Minibinder variants against a Parabacteroides RelE/ParE family toxin

The target is a type II toxin-antitoxin system RelE/ParE family toxin from Parabacteroides.

Target sequence: MVEMKIQWLETAQEDLRQLRAYYIDNAGINATRKRIREITERVSLLSANPYLGKAEQELGRKTEQYRFLVCGDYKIYYYVKEQSIKIALLWDCRRNPKRLFDRLK

Starting binder sequence: MNEEIVKKFKEEFEEEMKKAPEKLTKKEIIKKALKAFDETMKFFKNIPKGFDVLFDILEFTAEFLEKKKGPLTKEEAIKIFDKALEAYKKKLKQ

Structure prediction before any mutation:
Amino acid sequence: MVEMKIQWLETAQEDLRQLRAYYIDNAGINATRKRIREITERVSLLSANPYLGKAEQELGRKTEQYRFLVCGDYKIYYYVKEQSIKIALLWDCRRNPKRLFDRLK
Amino acid sequence: MNEEIVKKFKEEFEEEMKKAPEKLTKKEIIKKALKAFDETMKFFKNIPKGFDVLFDILEFTAEFLEKKKGPLTKEEAIKIFDKALEAYKKKLKQ
Repeated sequence: MVEMKIQWLETAQEDLRQLRAYYIDNAGINATRKRIREITERVSLLSANPYLGKAEQELGRKTEQYRFLVCGDYKIYYYVKEQSIKIALLWDCRRNPKRLFDRLK
Repeated sequence: MNEEIVKKFKEEFEEEMKKAPEKLTKKEIIKKALKAFDETMKFFKNIPKGFDVLFDILEFTAEFLEKKKGPLTKEEAIKIFDKALEAYKKKLKQ
């Protein structure tokens, strides 16, 4: 069985940079490191189990079939395309969900 | 692979110091190190496998800065960052 490769799209990389900057200012380096590790470890599970996340059914969009993992206060949105896993964005569940809808277009 | 990441991080930090004012607070130095962190990650397009190397160095940098009274010169900031790089290298040899 071949494990799928994981690609972090630029949008998800930018989300991770913003999360890092925010948490270093508010919680310090060690807490941020732990949060980042939790996220990356959760994502790594996808390589052997690409459909582990829940399908996002509320959007009605046709471009990609989004799935998500929950990691603490964050949803990690991804999709499977061309036999790879594309990590598309990180979403803070405490934010206004209308903005999530705009991001997933 | 770790050596290439460390080399790039050092280069990016030195570039940030070229852009910086002559004197920086300890908080400003950490922000510059974070910028260098981000540019290093963009260069390698490698998340998450390089994160621990960069965080180790950042943590050592913060530790060494805590022992100083700010503000610091660019040259002092670079020396502290270099000490953090050396501390990381010693950690590898355990």

Nothing here has been measured in an assay; all structures and effects on binding are a model's predictions.

Q: Should I expect changing the binder's K to H at position 42, F to I at position 55 and D to E at position 56 to boost binding?

A: No, expect a steep decline, so the starting design remains the current lead. Binder K42 lies against target R17, F55 covers target R20, I29 and R33, and D56 forms a salt bridge with that same R33. The variant cannot be placed reliably on the target, though losing the broad aromatic ring is one plausible cost.

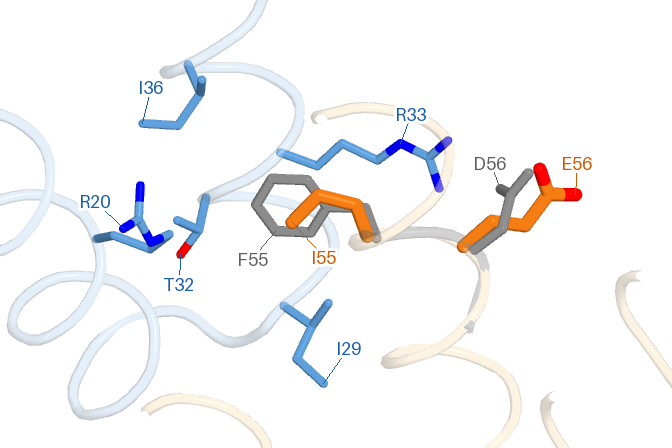
F to I at position 55 and D to E at position 56, overlaid on the lead's pose, with old side chains gray, new ones orange and target R20, I29 and R33 among the blue residues. Only one of the repeated predictions is pictured each time, with dashes for its possible hydrogen bonds; some don't hold up in repeat predictions, and the text doesn't count them.

Q: Is the variant with K to W at position 42, L to F at position 58 and E to Y at position 59 predicted to strengthen or weaken binding?

A: Predicted to weaken it. Binder W42 meets target Q13 instead of R17, while F58 reaches target I24 as well as I29. Binder Y59 rests on target I29 and N30 but gives up glutamate's salt bridge to R33, and binder D52 loses its backbone hydrogen bond with that arginine. The added rings apparently fail to repay these losses.

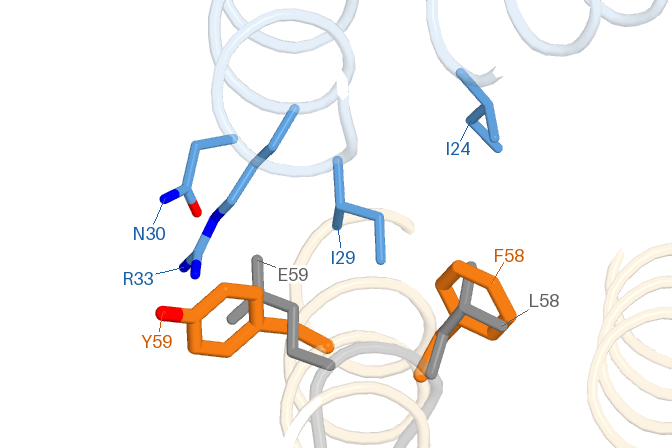
E to Y at position 59 and L to F at position 58, with target I24, I29, N30 and R33.

Q: How do D to E at position 38, D to P at position 56 and E to R at position 59 alter the interaction with the target?

A: The predicted interaction is greatly diminished, with no dependable bound structure. In the lead, binder D38 pairs with target R20, and D56 and E59 with target R33. Proline probably distorts the binder's third helix, and arginine would bring positive charge toward an already positive patch.

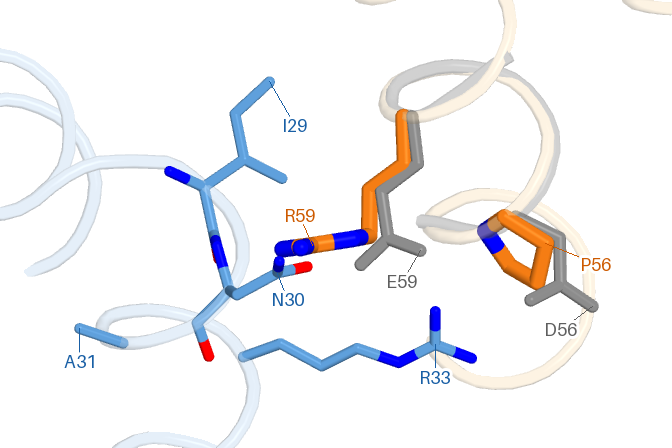
E to R at position 59 and D to P at position 56, overlaid on the lead's pose beside target I29, N30, A31 and R33.

Q: Do F to Q at position 37 and E to D at position 59 make this binder stickier?

A: No, it is predicted to be less sticky. Binder Q37 adds a hydrogen bond to target R20. However, the shorter D59 keeps only its salt bridge to target R33 and no longer reaches I29, while binder D52 loses its bonds to R33. The losses seem to outweigh the gain.

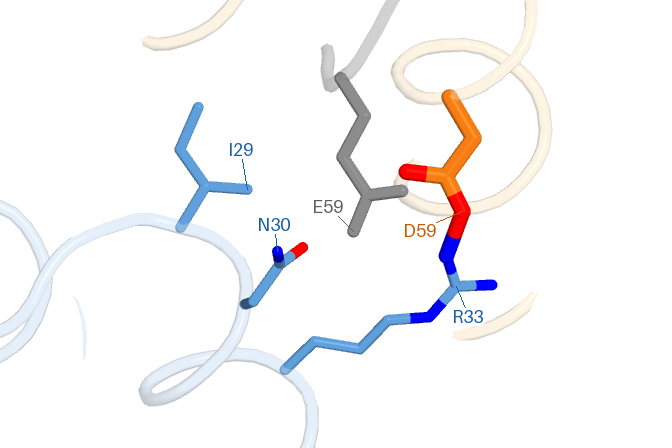
E to D at position 59, with target I29, N30 and R33.

Q: Should I expect K to A at position 42 and F to E at position 51 to boost binding?

A: Yes, a boost is predicted, and this variant becomes the current lead. Binder position 51 trades hydrophobic contact with target L16, I36 and T40 for a salt bridge to R20. Binder A42 only grazes target R17, where lysine lay against it. Both changes make the binder more negative, which may suit this arginine-rich surface, but their contributions cannot be separated.

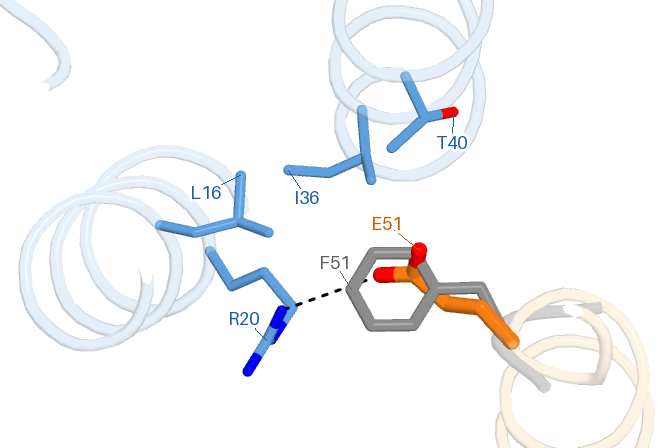
F to E at position 51, with target L16, R20, I36 and T40.

Q: Is the variant with D to S at position 52, F to Y at position 55 and L to A at position 58 predicted to strengthen or weaken binding?

A: Predicted to weaken it sharply. In the lead, binder D52 bridges to target R33 and R37, while F55 and L58 share target I29. Serine lacks the charge and alanine the reach for those roles, a plausible explanation, although the variant's own contacts are uncertain.

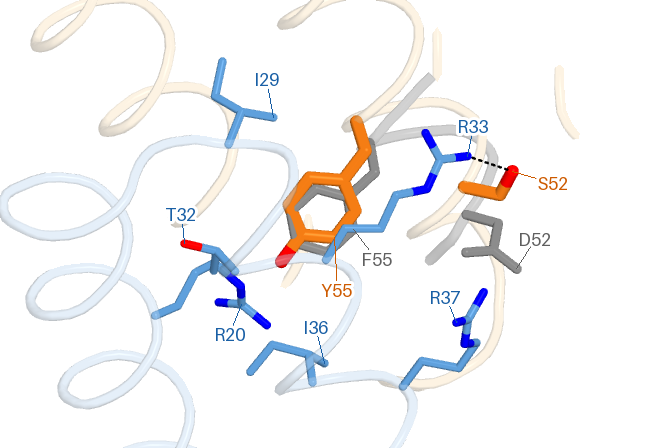
F to Y at position 55 and D to S at position 52, with target R20, I29, R33 and R37.

Q: How do D to Q at position 52 and L to Y at position 58 alter the interaction?

A: The modelled interaction is much diminished, and no trustworthy arrangement emerges. Glutamine can form hydrogen bonds but cannot replace aspartate's salt bridges to target R33 and R37. Tyrosine may also crowd target I29, where leucine fits.

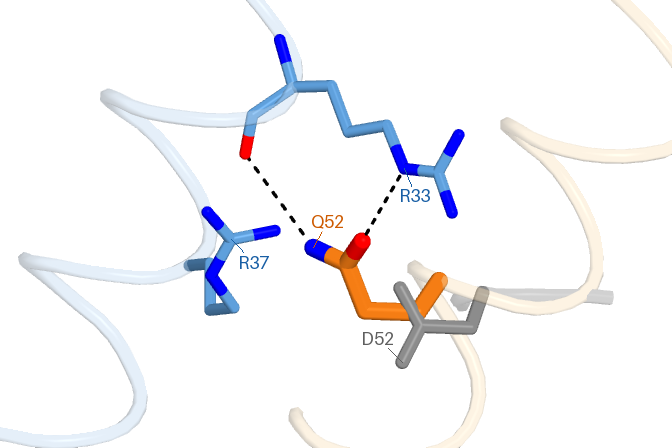
D to Q at position 52, with target R33 and R37.

Q: Do I to M at position 47 and E to F at position 59 make this binder stickier?

A: No, expect it to be less sticky. Binder I47 nestles against target W8 and L16, whereas methionine finds no lasting partner. Binder F59 touches target N30, abandoning glutamate's contact with I29 and salt bridge to R33. Either loss could contribute.

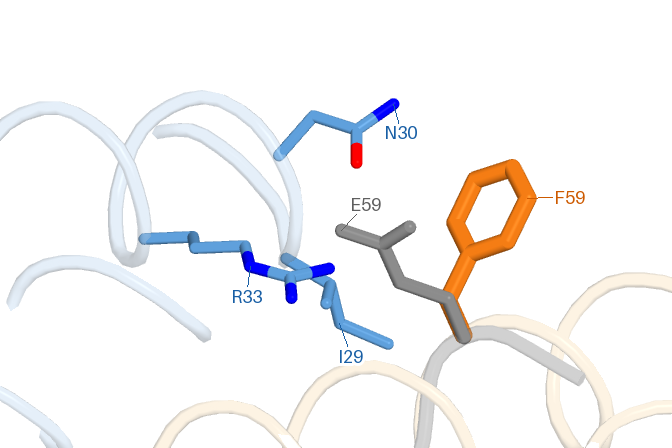
E to F at position 59, with target I29, N30 and R33.

Q: Should I expect D to Q at position 38 and L to Q at position 58 to boost binding?

A: No, expect a large decline. The changes remove the charge that pairs with target R20 and put a polar amide where leucine meets target I29. Both look like poor chemical matches, though how this variant would sit is unresolved.

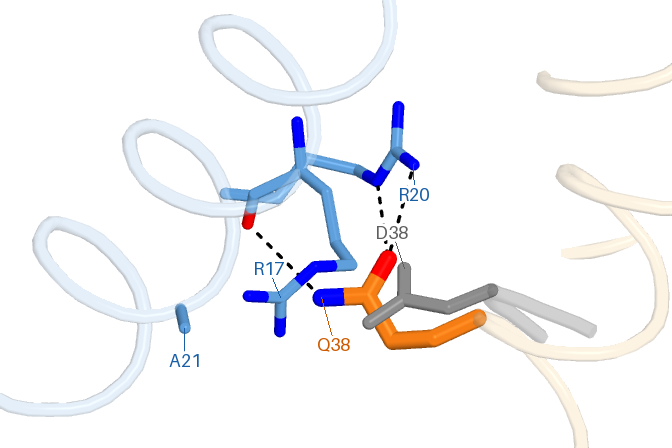
D to Q at position 38, with target R17, R20 and A21.

Q: Is the variant with F to Y at position 55 and L to M at position 58 predicted to strengthen or weaken binding?

A: Neither; predicted binding stays about the same, and the current lead stands. Binder Y55 gains a hydrogen bond to target R20 but lets go of I29, T32 and I36. Binder M58 still covers target I29, and K27 picks up a salt bridge to target D25. Gains and losses appear to cancel.

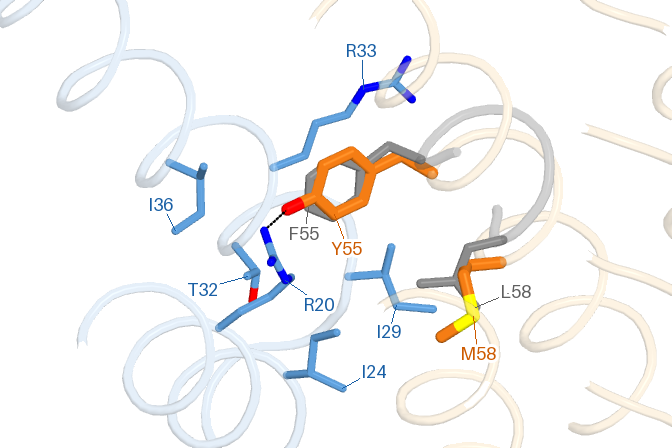
F to Y at position 55 and L to M at position 58, with target R20, I24, I29 and R33.

Q: How do F to D at position 37, D to W at position 38 and D to E at position 52 alter the interaction?

A: The predicted interaction is diminished. Binder D37 takes over the salt bridge that D38 made to target R20, while W38 spreads across target E14, R17 and Q18. Binder E52 preserves aspartate's bonds to target R33 and R37. Packing on target A21 and W8 is lost, but other contacts appear, so the cause is unclear.

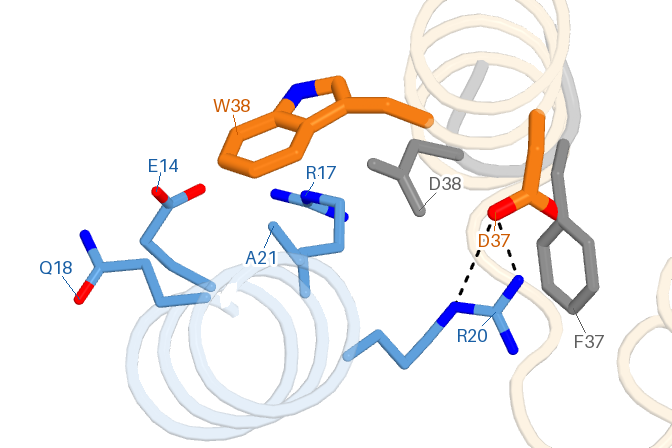
D to W at position 38 and F to D at position 37, with target E14, R17, Q18 and R20.

Q: Do F to W at position 37, F to A at position 55 and D to W at position 56 make this binder stickier?

A: No, it is computed to be far less sticky, with no convincing fit. Alanine cannot span the target patch of R20, I29, T32, R33 and I36 as binder F55 does, and W56 forfeits a salt bridge to target R33. These losses probably matter, as might extra bulk beside target R20.

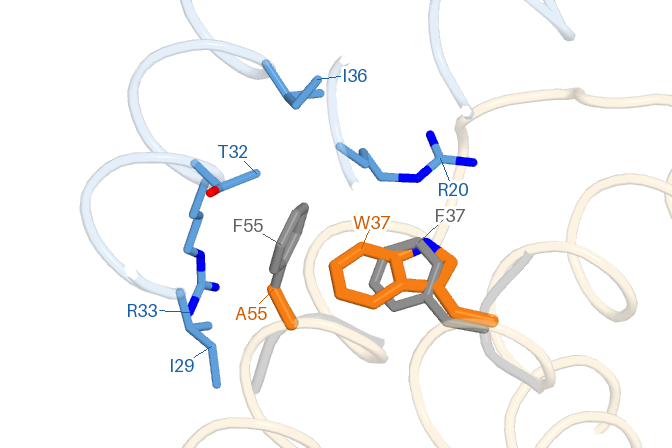
F to A at position 55 and F to W at position 37, overlaid on the lead's pose beside target R20, I29, R33 and I36.

Q: Should I expect K to P at position 23, M to F at position 41 and E to L at position 51 to boost binding?

A: Yes, a large boost is predicted, and all three changes enter the current lead. Binder position 51 exchanges its salt bridge to target R20 for packing against I36 and R37. Neither P23 nor F41, both in binder loops, holds a steady contact, yet binder F44 now settles onto target W8, Q13 and L16. Meanwhile, binder I47 leaves target W8, and F37 eases off target R20. A rearranged loop may help alongside leucine, but no single change can claim the gain.

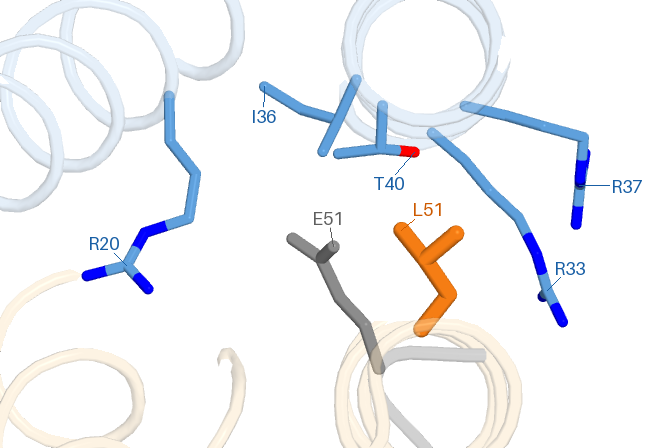
E to L at position 51, with target R20, I36, R37 and T40.

Q: Is the variant with L to D at position 34, D to W at position 52 and F to L at position 55 predicted to strengthen or weaken binding?

A: Predicted to weaken it severely, leaving its placement in doubt. Binder L34 ordinarily lies against target R20 and I24, D52 pairs with target R33, and F55 covers target I29, T32 and R33. Shrinking the hydrophobic surface while removing that salt bridge likely undermines the interface.

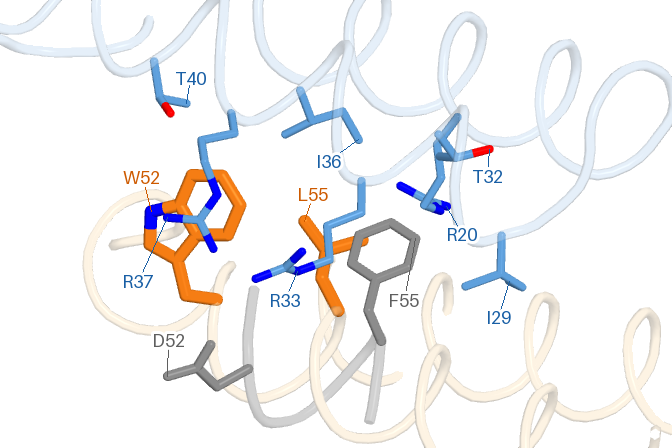
F to L at position 55 and D to W at position 52, with target I29, T32, R33 and R37.

Q: How do K to E at position 27, F to M at position 37 and L to K at position 54 alter the interaction?

A: The computed interaction is greatly diminished. Binder K27 only brushes target D25, as F37 and L54 do target R20, so the old contacts explain little, and the new ones cannot be established. Repulsion is possible, since glutamate would approach target D25 and lysine target R20. The binder's own packing might also suffer.

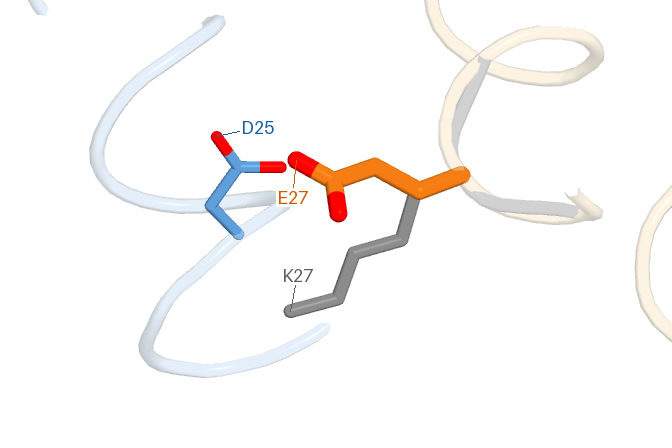
K to E at position 27, overlaid on the lead's pose beside target D25.

Q: Do I to F at position 57 and L to M at position 58 make this binder stickier?

A: No, it is predicted to be much less sticky. Binder position 57 has no stable target contact either way, and M58 stays on target I29. Binder F44 loses target W8 and gains R17, while I47 regains target W8. These shifts do not readily explain so large a drop. Since M58 appeared in an earlier neutral variant, F57 may be disturbing the binder's fold.

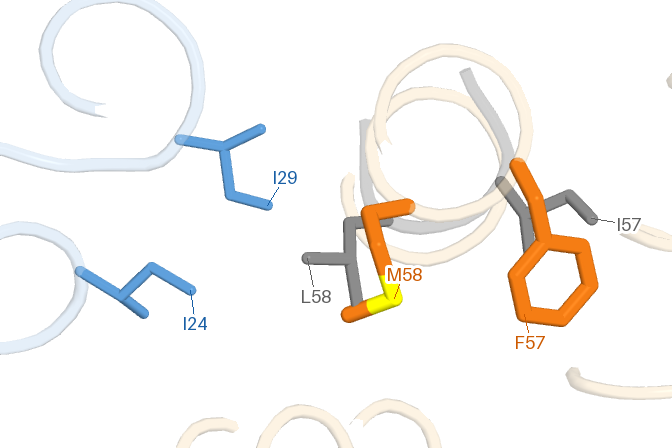
L to M at position 58 and I to F at position 57, with target I24 and I29.

The best design overall carries K to P at position 23, M to F at position 41, K to A at position 42 and F to L at position 51. It is predicted to bind far better than the start, with a confidently modelled interface.

Final binder sequence: MNEEIVKKFKEEFEEEMKKAPEPLTKKEIIKKALKAFDETFAFFKNIPKGLDVLFDILEFTAEFLEKKKGPLTKEEAIKIFDKALEAYKKKLKQ

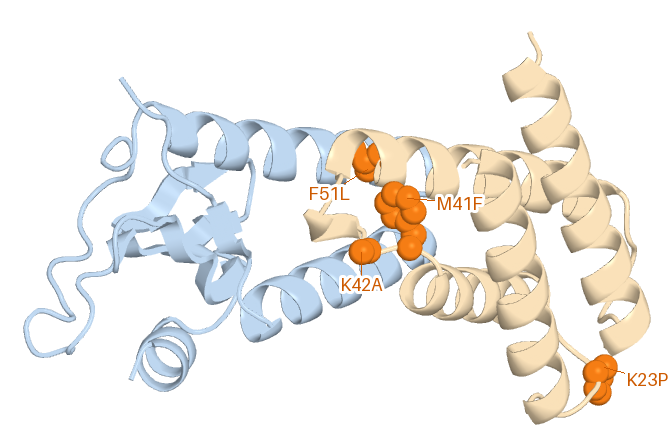
The final complex, with the target pale blue, the binder pale orange and side chains that differ from the start as orange spheres.

Against this target, the predictions favor acidic side chains facing the arginines, interspersed with hydrophobic packing. Binder D38 pairs with target R20, and binder D52, D56 and E59 surround target R33. Binder K31 supplies the opposite charge for target D25.

For packing, they favor binder leucines at 34, 51 and 58, against target I24, I36 and I29 respectively. Phenylalanine suits binder position 44, over target W8, Q13 and L16, and position 55, over target I29, T32 and R33.

Because the changes come in groups, warnings about single positions are inferences. The predictions disfavor removing those acids, shrinking F55, making positions 34 or 58 polar, and putting proline in the third helix. Binder positions 54 and 57 also deserve caution, despite having little or no contact with the target.